The target is a DUF2922 domain-containing protein from Bacillota.

Target sequence: MARKLEMVFRDALGKIMKISVDNADENLTADSIKSAMESIISKNVFATETGDLIAIDGARIVDTNIQKLDFE

Starting binder sequence: SLENREPDERRVFEKAGYRIEIELFREDGKILIRVTVTDIERPKRRVTAEQEIDESELDREPSEILFEKFRAKFNRTVYAAELLNLSKDDQ

Predicted starting complex, target first:
């Protein structure tokens, strides 16, 4: 089962940045995710040419389950 | 979609036990910048950051400047490890 955390931010110019974490920890809570996103903003790790990240736009966890069907 | 497309420009470096890959994809006057940070000893622990910008927003040396900005910010903040803690341990 593939579990991905997708976090979406806005920069100072209103543009979005998406940060995805593969194999997301199953014990993550909304509060721990929000705290991590606030830390990303305050540490300014992912700022680009268009500006610093300044706001949380949203987050989601995407779980993918694939069942292969065998045809006889 | 850019998941399987070869990047137009790519730089790879390693810092503090992480592999950092910065890719540029150019299409229709847009540039997608993808930064992938992978724990070298636990490679299933991976973080990807993507942002799209208009190509007209870059000067004549924008790719080299962008690569150095991402490399310098990573060196200064050492933040990839905290993001990778959002991944489950790869036992």
């Amino acid at each position: 089962m593939a579990r991905k955390l997708e976090m979406v931010f806005r920069d100072a110019l209103g543009k979005i940045m998406k940060i995805s974490v593969d194999n997301a920890d199953e014990n993550l809570t909304a509060d721990s995710i929000k705290s991590a996103m606030e830390s990303i903003i305050s540490k300014n790790v992912f700022a680009t040419e268009t500006g610093d990240l300044i706001a949380i736009d949203g987050a989601r966890i995407v779980d993918t389950n694939i069942q292969k069907l065998d045809f006889e | 979609s850019l998941e399987n497309r070869e990047p137009d420009e790519r730089r790879v470096f390693e810092k503090a036990g992480y592999r950092i890959e910065i890719e540029l994809f150019r299409e229709d006057g847009k540039i997608l910048i993808r930064v992938t940070v992978t724990d070298i000893e636990r490679p299933k622990r991976r973080v990807t950051a993507e942002q799209e910008i208009d190509e007209s927003e870059l000067d004549r040396e924008p790719s080299e400047i962008l690569f150095e900005k991402f490399r310098a910010k990573f060196n200064r903040t050492v933040y990839a490890a905290e993001l990778l803690n959002l991944s489950k341990d790869d036992q």

All structures and binding outcomes here are computed predictions, with nothing measured at the bench.

We begin with Thr48→Trp + Glu57→Asp in the binder. Thr48, on the fourth strand, pairs its backbone with the target's Ser20, and Glu57, in a loop, forms a salt bridge with the target's Lys15. Predicted binding is essentially unchanged, so the starting design remains our reference, the design each variant is built on and compared with. The tryptophan keeps the pairing and lies against the target's Lys4, Ser20 and Asp22, while the shorter aspartate loses the bridge. Gain and loss may cancel, or both may matter little.

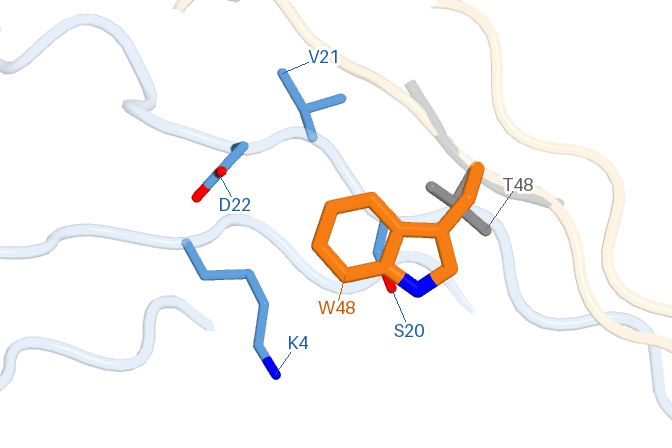
Thr48→Trp, with the old side chain in gray, the new one in orange, and target residues Lys4, Ser20, Val21 and Asp22 in blue. The close-ups each come from a single predicted structure, whose polar contacts are dashed; some don't hold up in repeat predictions, and the text doesn't count them.

Next comes Glu57→Phe + Leu66→Ala + Ser87→Arg. Glu57 has that bridge, Leu66 in the first helix rests on the target's Glu49, and loop residue Ser87 hydrogen-bonds to the target's Asp22 backbone. Predicted affinity falls sharply. The phenylalanine meets the target's Lys15 and Thr50, the alanine loses contact, and the arginine keeps the hydrogen bond while pressing on the target's Val21. Bulk at 87 or the missing leucine could be responsible, but we cannot separate the replacements.

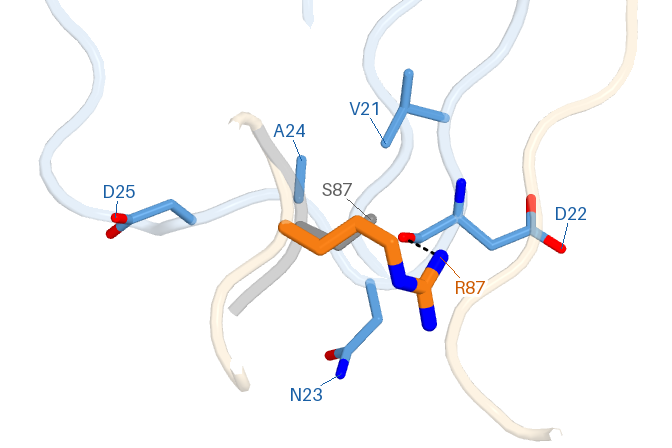
Ser87→Arg beside the target stretch from Val21 to Asp25.

Now consider Thr48→Ser + Phe70→Leu + Leu86→Lys. The binder's Thr48 pairs with the target strand, and Phe70, in the first helix, touches the target's own Thr48. Leu86, in the second helix, sits among the target's Leu5, Met7, Val21, Leu28 and Ala36, with a backbone bond to its Asp25. This variant is expected to be a much weaker binder. Serine preserves the pairing, but positions 70 and 86 disengage and the binder shifts. The likeliest cause is the cost of burying a charge in a hydrophobic pocket.

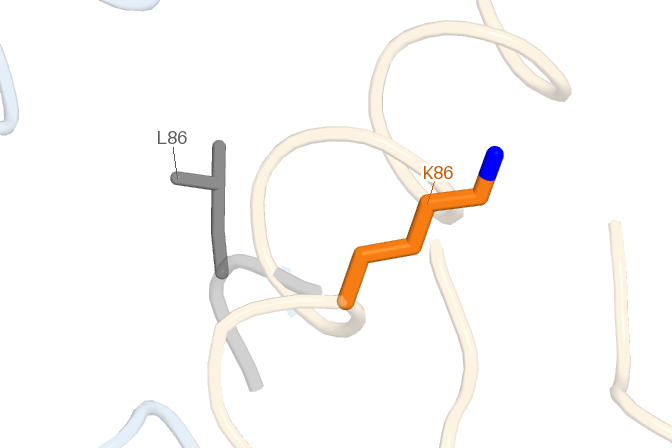
Leu86→Lys, with the old binder overlaid on the new pose and no target residue near enough to draw.

What about Gln51→His + Tyr79→Leu? On the strand, Gln51 hydrogen-bonds to the target's Asp11, Thr48 and Thr50 and touches its Met17. Tyr79, in the second helix, leans on the target's Lys43 and Val45. Predicted binding stays about the same. Histidine retains only the Met17 contact and leucine has no steady partner, which suggests that neither the glutamine's hydrogen bonds nor the tyrosine ring is essential.

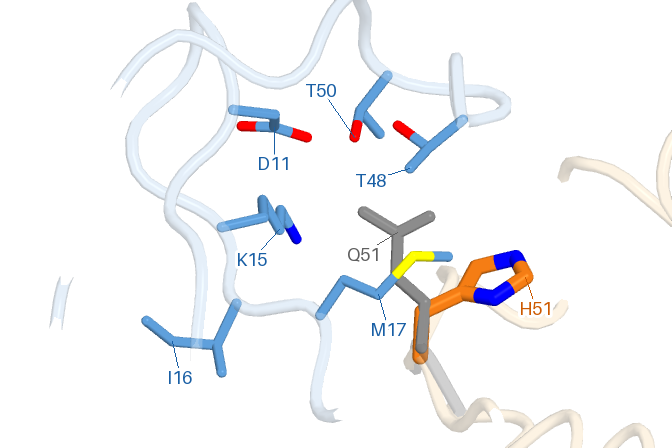
Gln51→His among target residues including Asp11, Met17, Thr48 and Thr50.

We turn to Glu57→Trp + Leu83→Ile + Leu86→Met. Glu57 bridges to the target's Lys15, Leu83 in the second helix covers the target's Ile40 and Phe46, and Leu86 fills the pocket. Predicted affinity holds level. The tryptophan settles against the target's Glu49, while isoleucine and methionine reproduce the leucines' contacts. The pocket apparently accepts another hydrophobic side chain of similar size.

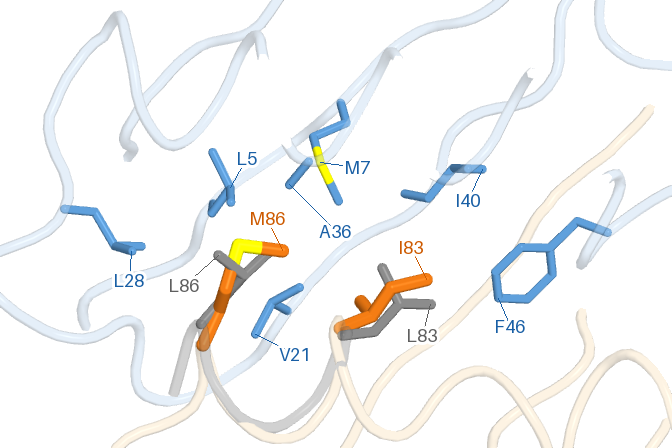
Leu86→Met and Leu83→Ile with target residues Leu5, Met7, Val21, Leu28, Ala36, Ile40 and Phe46.

Take Ala49→Pro + Leu86→Arg. Ala49, on the strand, touches the target's Phe46, and Leu86 occupies the pocket. Predicted binding is far weaker. Proline still reaches Phe46, but arginine finds no stable contact, the pose moves, and the binder's Leu83 leaves its partners. A charge at 86 again looks like the problem, although proline, lacking a backbone amide hydrogen, may also disturb the strand.

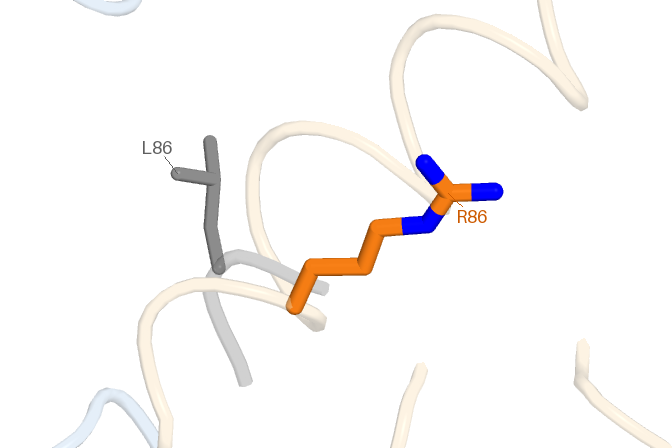
Leu86→Arg, with the old binder superimposed on the new pose and no target residue within drawing range.

In Lys44→Tyr + Val47→His, the loop lysine has a backbone hydrogen bond to the target's Asn23, and the strand valine touches the target's Val21. There is no real change in predicted binding. Both contacts survive, and histidine also reaches the target's Phe46, but the binder's Leu83 loses its hold on the target's Ile40 and Phe46. Packing may simply have been traded between sites.

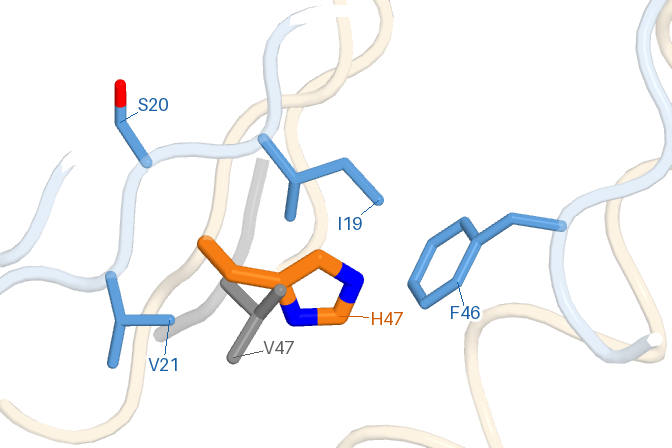
Val47→His near target residues Ile19, Ser20, Val21 and Phe46.

Our next variant is Thr48→Arg + Leu58→Ile. The threonine pairs with the target's Ser20, while the loop leucine just grazes the target's Glu49. The combination is predicted to weaken binding. Arginine keeps the pairing, and isoleucine makes no lasting contact. The binder's Ile53 leaves the target's Thr50, but it also does so in neutral variants, so the contacts offer no clear explanation.

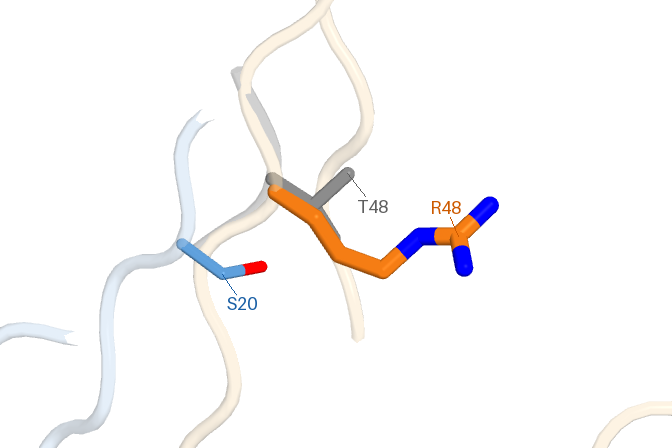
Thr48→Arg opposite the target's Ser20.

Thr48→Glu + Gln51→Ile changes that same paired threonine, along with the glutamine bonded to the target's Asp11, Thr48 and Thr50. Predicted binding is reduced. The pairing persists and isoleucine touches the target's Met17 and Thr48, but the glutamine's hydrogen bonds vanish, as does the bridge from the binder's Lys69 to the target's Glu49. Since histidine gives up those hydrogen bonds without apparent cost, a branched nonpolar residue at 51 or a charge at 48 seems a likelier cause.

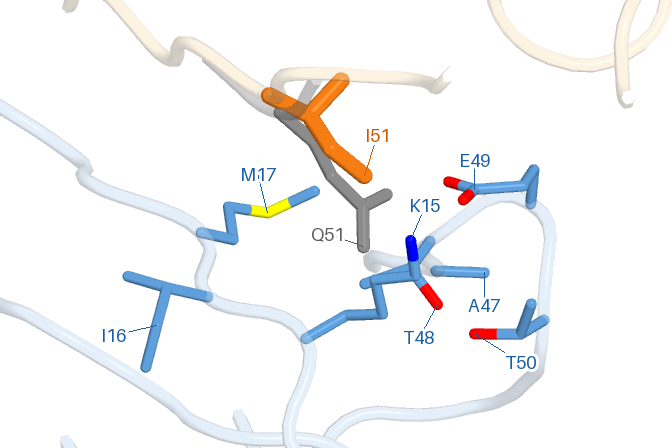
Gln51→Ile with target residues Lys15 to Met17 and Ala47 to Thr50.

Here is Ala49→Ile + Leu58→Val + Arg71→Gly. Ala49 touches the target's Phe46, Leu58 brushes the target's Glu49, and Arg71, in the first helix, has no steady target partner. Predicted affinity rises, and this variant becomes the reference, with all three replacements carried forward. Isoleucine now spans the target's Met17, Ile19 and Phe46, while valine and glycine make no steady contact. The binder's Glu50 gains a bridge to the target's Lys18, and the binder's Arg76 engages the target's Val45 and Phe46. A larger, strand-friendly side chain filling a hydrophobic patch is a plausible reason, though no variant isolates it.

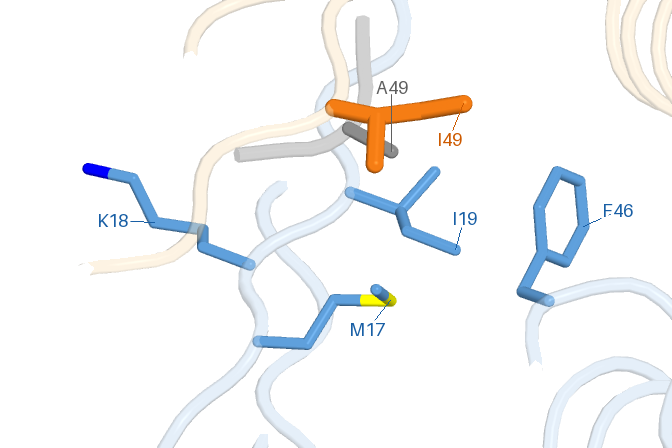
Ala49→Ile facing target residues Met17, Lys18, Ile19 and Phe46.

On this reference comes Thr48→Glu + Arg76→Asp + Leu83→Met. Thr48 pairs with the target's Ser20. Arg76, in the second helix, hydrogen-bonds to the target backbone at Val45 and Ala47 and lies against Val45 and Phe46, while Leu83 covers the target's Ile40 and Phe46. We get weaker predicted binding. The pairing remains, but aspartate loses the arginine's contacts and methionine keeps only Ile40. A short acid cannot donate hydrogen bonds to backbone carbonyls, which may explain part of the loss.

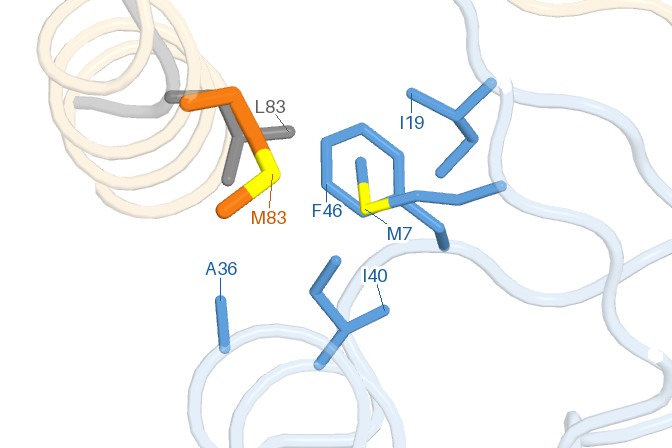
Leu83→Met amid target residues Met7, Ile19, Ala36, Ile40 and Phe46.

Next is Gln51→Val + Asn75→Leu. Gln51 now bonds to the target's Asp11 and touches its Met17 and Thr48, while Asn75, in the second helix, skims the target's Val45. Predicted affinity falls. Valine holds only Met17, leucine has no stable contact, and the binder's Arg76 loses part of its grip. Position 51 may again be ill suited to a branched nonpolar residue, or the effect may run through Arg76.

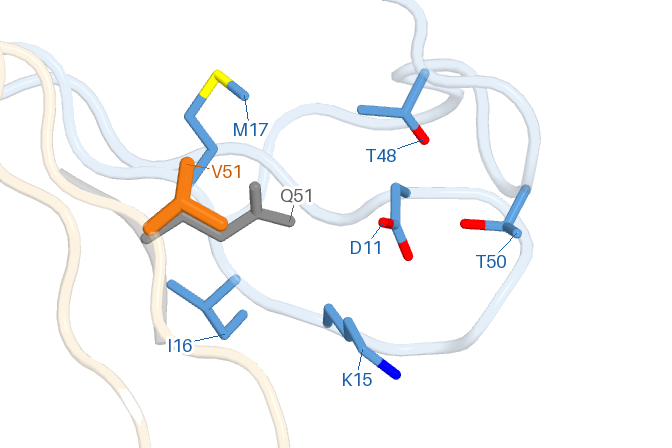
Gln51→Val near target residues including Asp11, Met17 and Thr48.

Gln51→Ile + Arg76→Thr replaces that same glutamine and the arginine that holds the target loop from Val45 to Ala47. The result is expected to be a weaker binder. Isoleucine touches just the target's Met17, threonine makes no steady contact, and bridges to the target's Lys15 and Lys18 disappear. Threonine is probably too short to do the arginine's job, though either replacement could contribute.

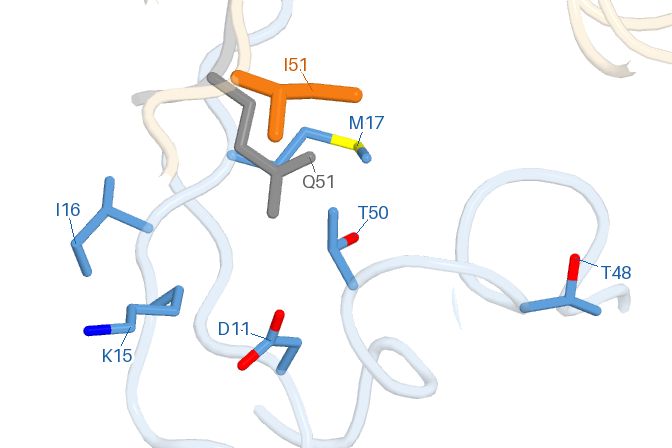
Gln51→Ile with surrounding target residues, including Asp11, Lys15 and Met17.

Now look at Arg46→Lys + Glu50→Ser + Lys69→Ser. On the strand, Arg46 and Glu50 make both backbone bonds and salt bridges with the target's Asp22 and Lys18, respectively. Lys69, in the first helix, bridges to the target's Glu49. Together the replacements are predicted to weaken binding. The backbone bonds hold and Ser69 hydrogen-bonds to Glu49, but those salt bridges are gone. Their combined loss is the probable cause.

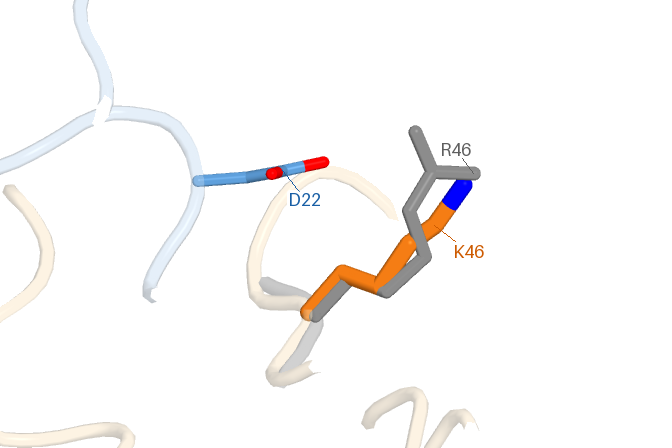
Arg46→Lys beside the target's Asp22.

Lys44→Arg + Asp89→Gly alters loop residues that only brush the target, the lysine at Asp22 and Asn23 and the aspartate at Asn23. Predicted binding is about level with the reference. Arginine stays just as marginal, glycine has no steady contact, and some neighboring contacts with the target's Asn23 lapse. This rim appears to contribute little.

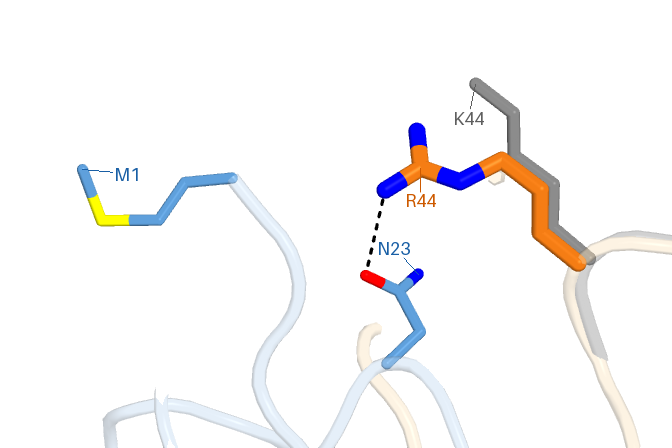
Lys44→Arg with target residues Met1 and Asn23.

Consider Phe70→Tyr + Ser87→Ala. Phe70 has no steady target contact in this reference, and Ser87 hydrogen-bonds to the target backbone at Asp22 and Asn23. Predicted binding is improved, and both replacements pass into a new reference. Tyrosine grazes the target's Phe46, which the binder's Ala80 now also contacts, and Ala87 lies lightly along the target from Val21 to Asp25. A small residue at 87 may let the second helix seat better, but these modest contacts do not settle which replacement helps.

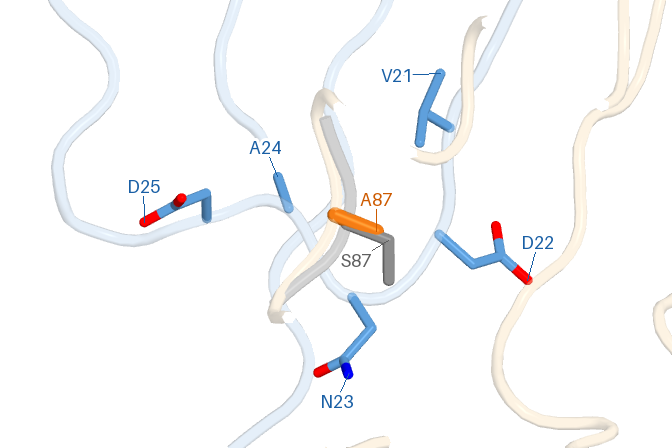
Ser87→Ala along target residues Val21 to Asp25.

Then we have Asn75→Ser + Ala87→Met. Both old residues touch the target only faintly, the asparagine at Val45 and the alanine from Val21 to Asp25. Predicted binding is weaker. Serine loses contact, methionine presses on the target's Val21, and the bridges made by the binder's Glu50 and Glu57 give way to other contacts. As with arginine earlier, a long side chain at 87 may crowd the site, although neither is tested alone.

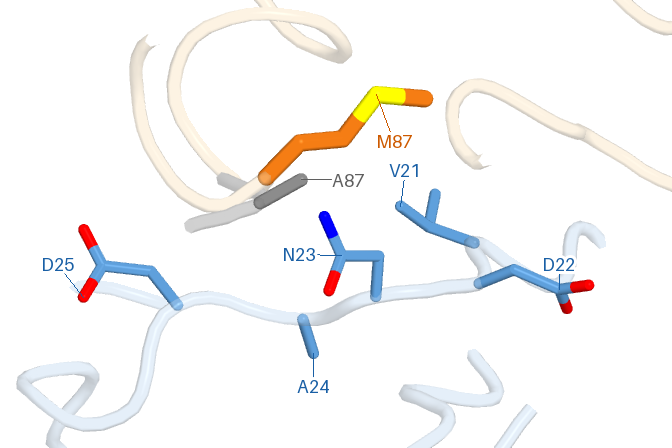
Ala87→Met next to target residues Val21 to Asp25.

In Lys44→Arg + Glu50→Arg, the lysine skims the target's Asp22 and Asn23, and the glutamate has its backbone bond and salt bridge with the target's Lys18. Predicted affinity hardly moves, and the reference stands. Arg44 hydrogen-bonds to Asn23, while Arg50 keeps only the backbone bond. The bridge is either dispensable by itself or offset by the new hydrogen bond.

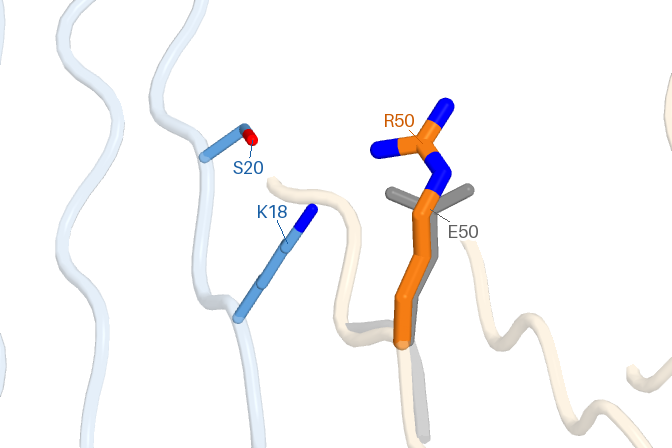
Glu50→Arg across from target residues Lys18 and Ser20.

The best design overall therefore carries Ala49→Ile + Leu58→Val + Phe70→Tyr + Arg71→Gly + Ser87→Ala. Its predicted binding is much stronger than that of the starting design, and its interface is modelled with confidence.

Final binder sequence: SLENREPDERRVFEKAGYRIEIELFREDGKILIRVTVTDIERPKRRVTIEQEIDESEVDREPSEILFEKYGAKFNRTVYAAELLNLAKDDQ

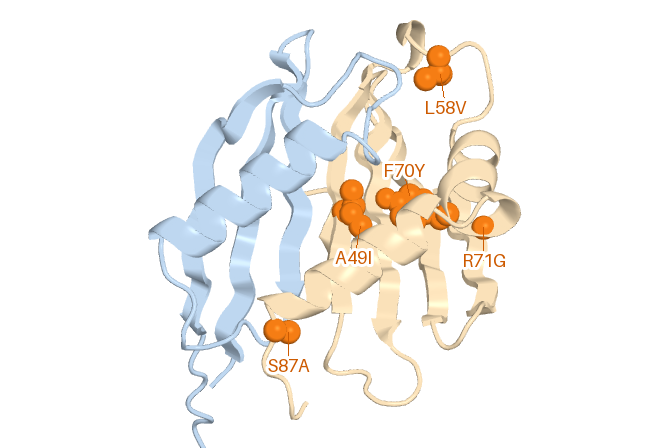
The whole final complex, with the target in pale blue, the binder in pale orange, and side chains that differ from the start as orange spheres.

So what does this target want? The predictions favor a binder strand whose positions 46, 48 and 50 pair with the target backbone at Asp22, Ser20 and Lys18, with isoleucine at 49 covering the target's Met17, Ile19 and Phe46. In the second helix, they favor leucine or methionine at 86 for the hydrophobic pocket, leucine or isoleucine at 83, and arginine at 76 to reach the target backbone at Val45 and Ala47. A small residue at 87, tyrosine at 70, glutamine or histidine at 51, and complementary charges around the rim complete the picture.

Above all, the predictions argue against lysine or arginine at binder position 86. More tentatively, since the replacements come in groups, they disfavor long side chains at 87, short ones at 76, a charge at 48, branched nonpolar residues at 51, and stripping away the salt bridges at 46, 50 and 69 together.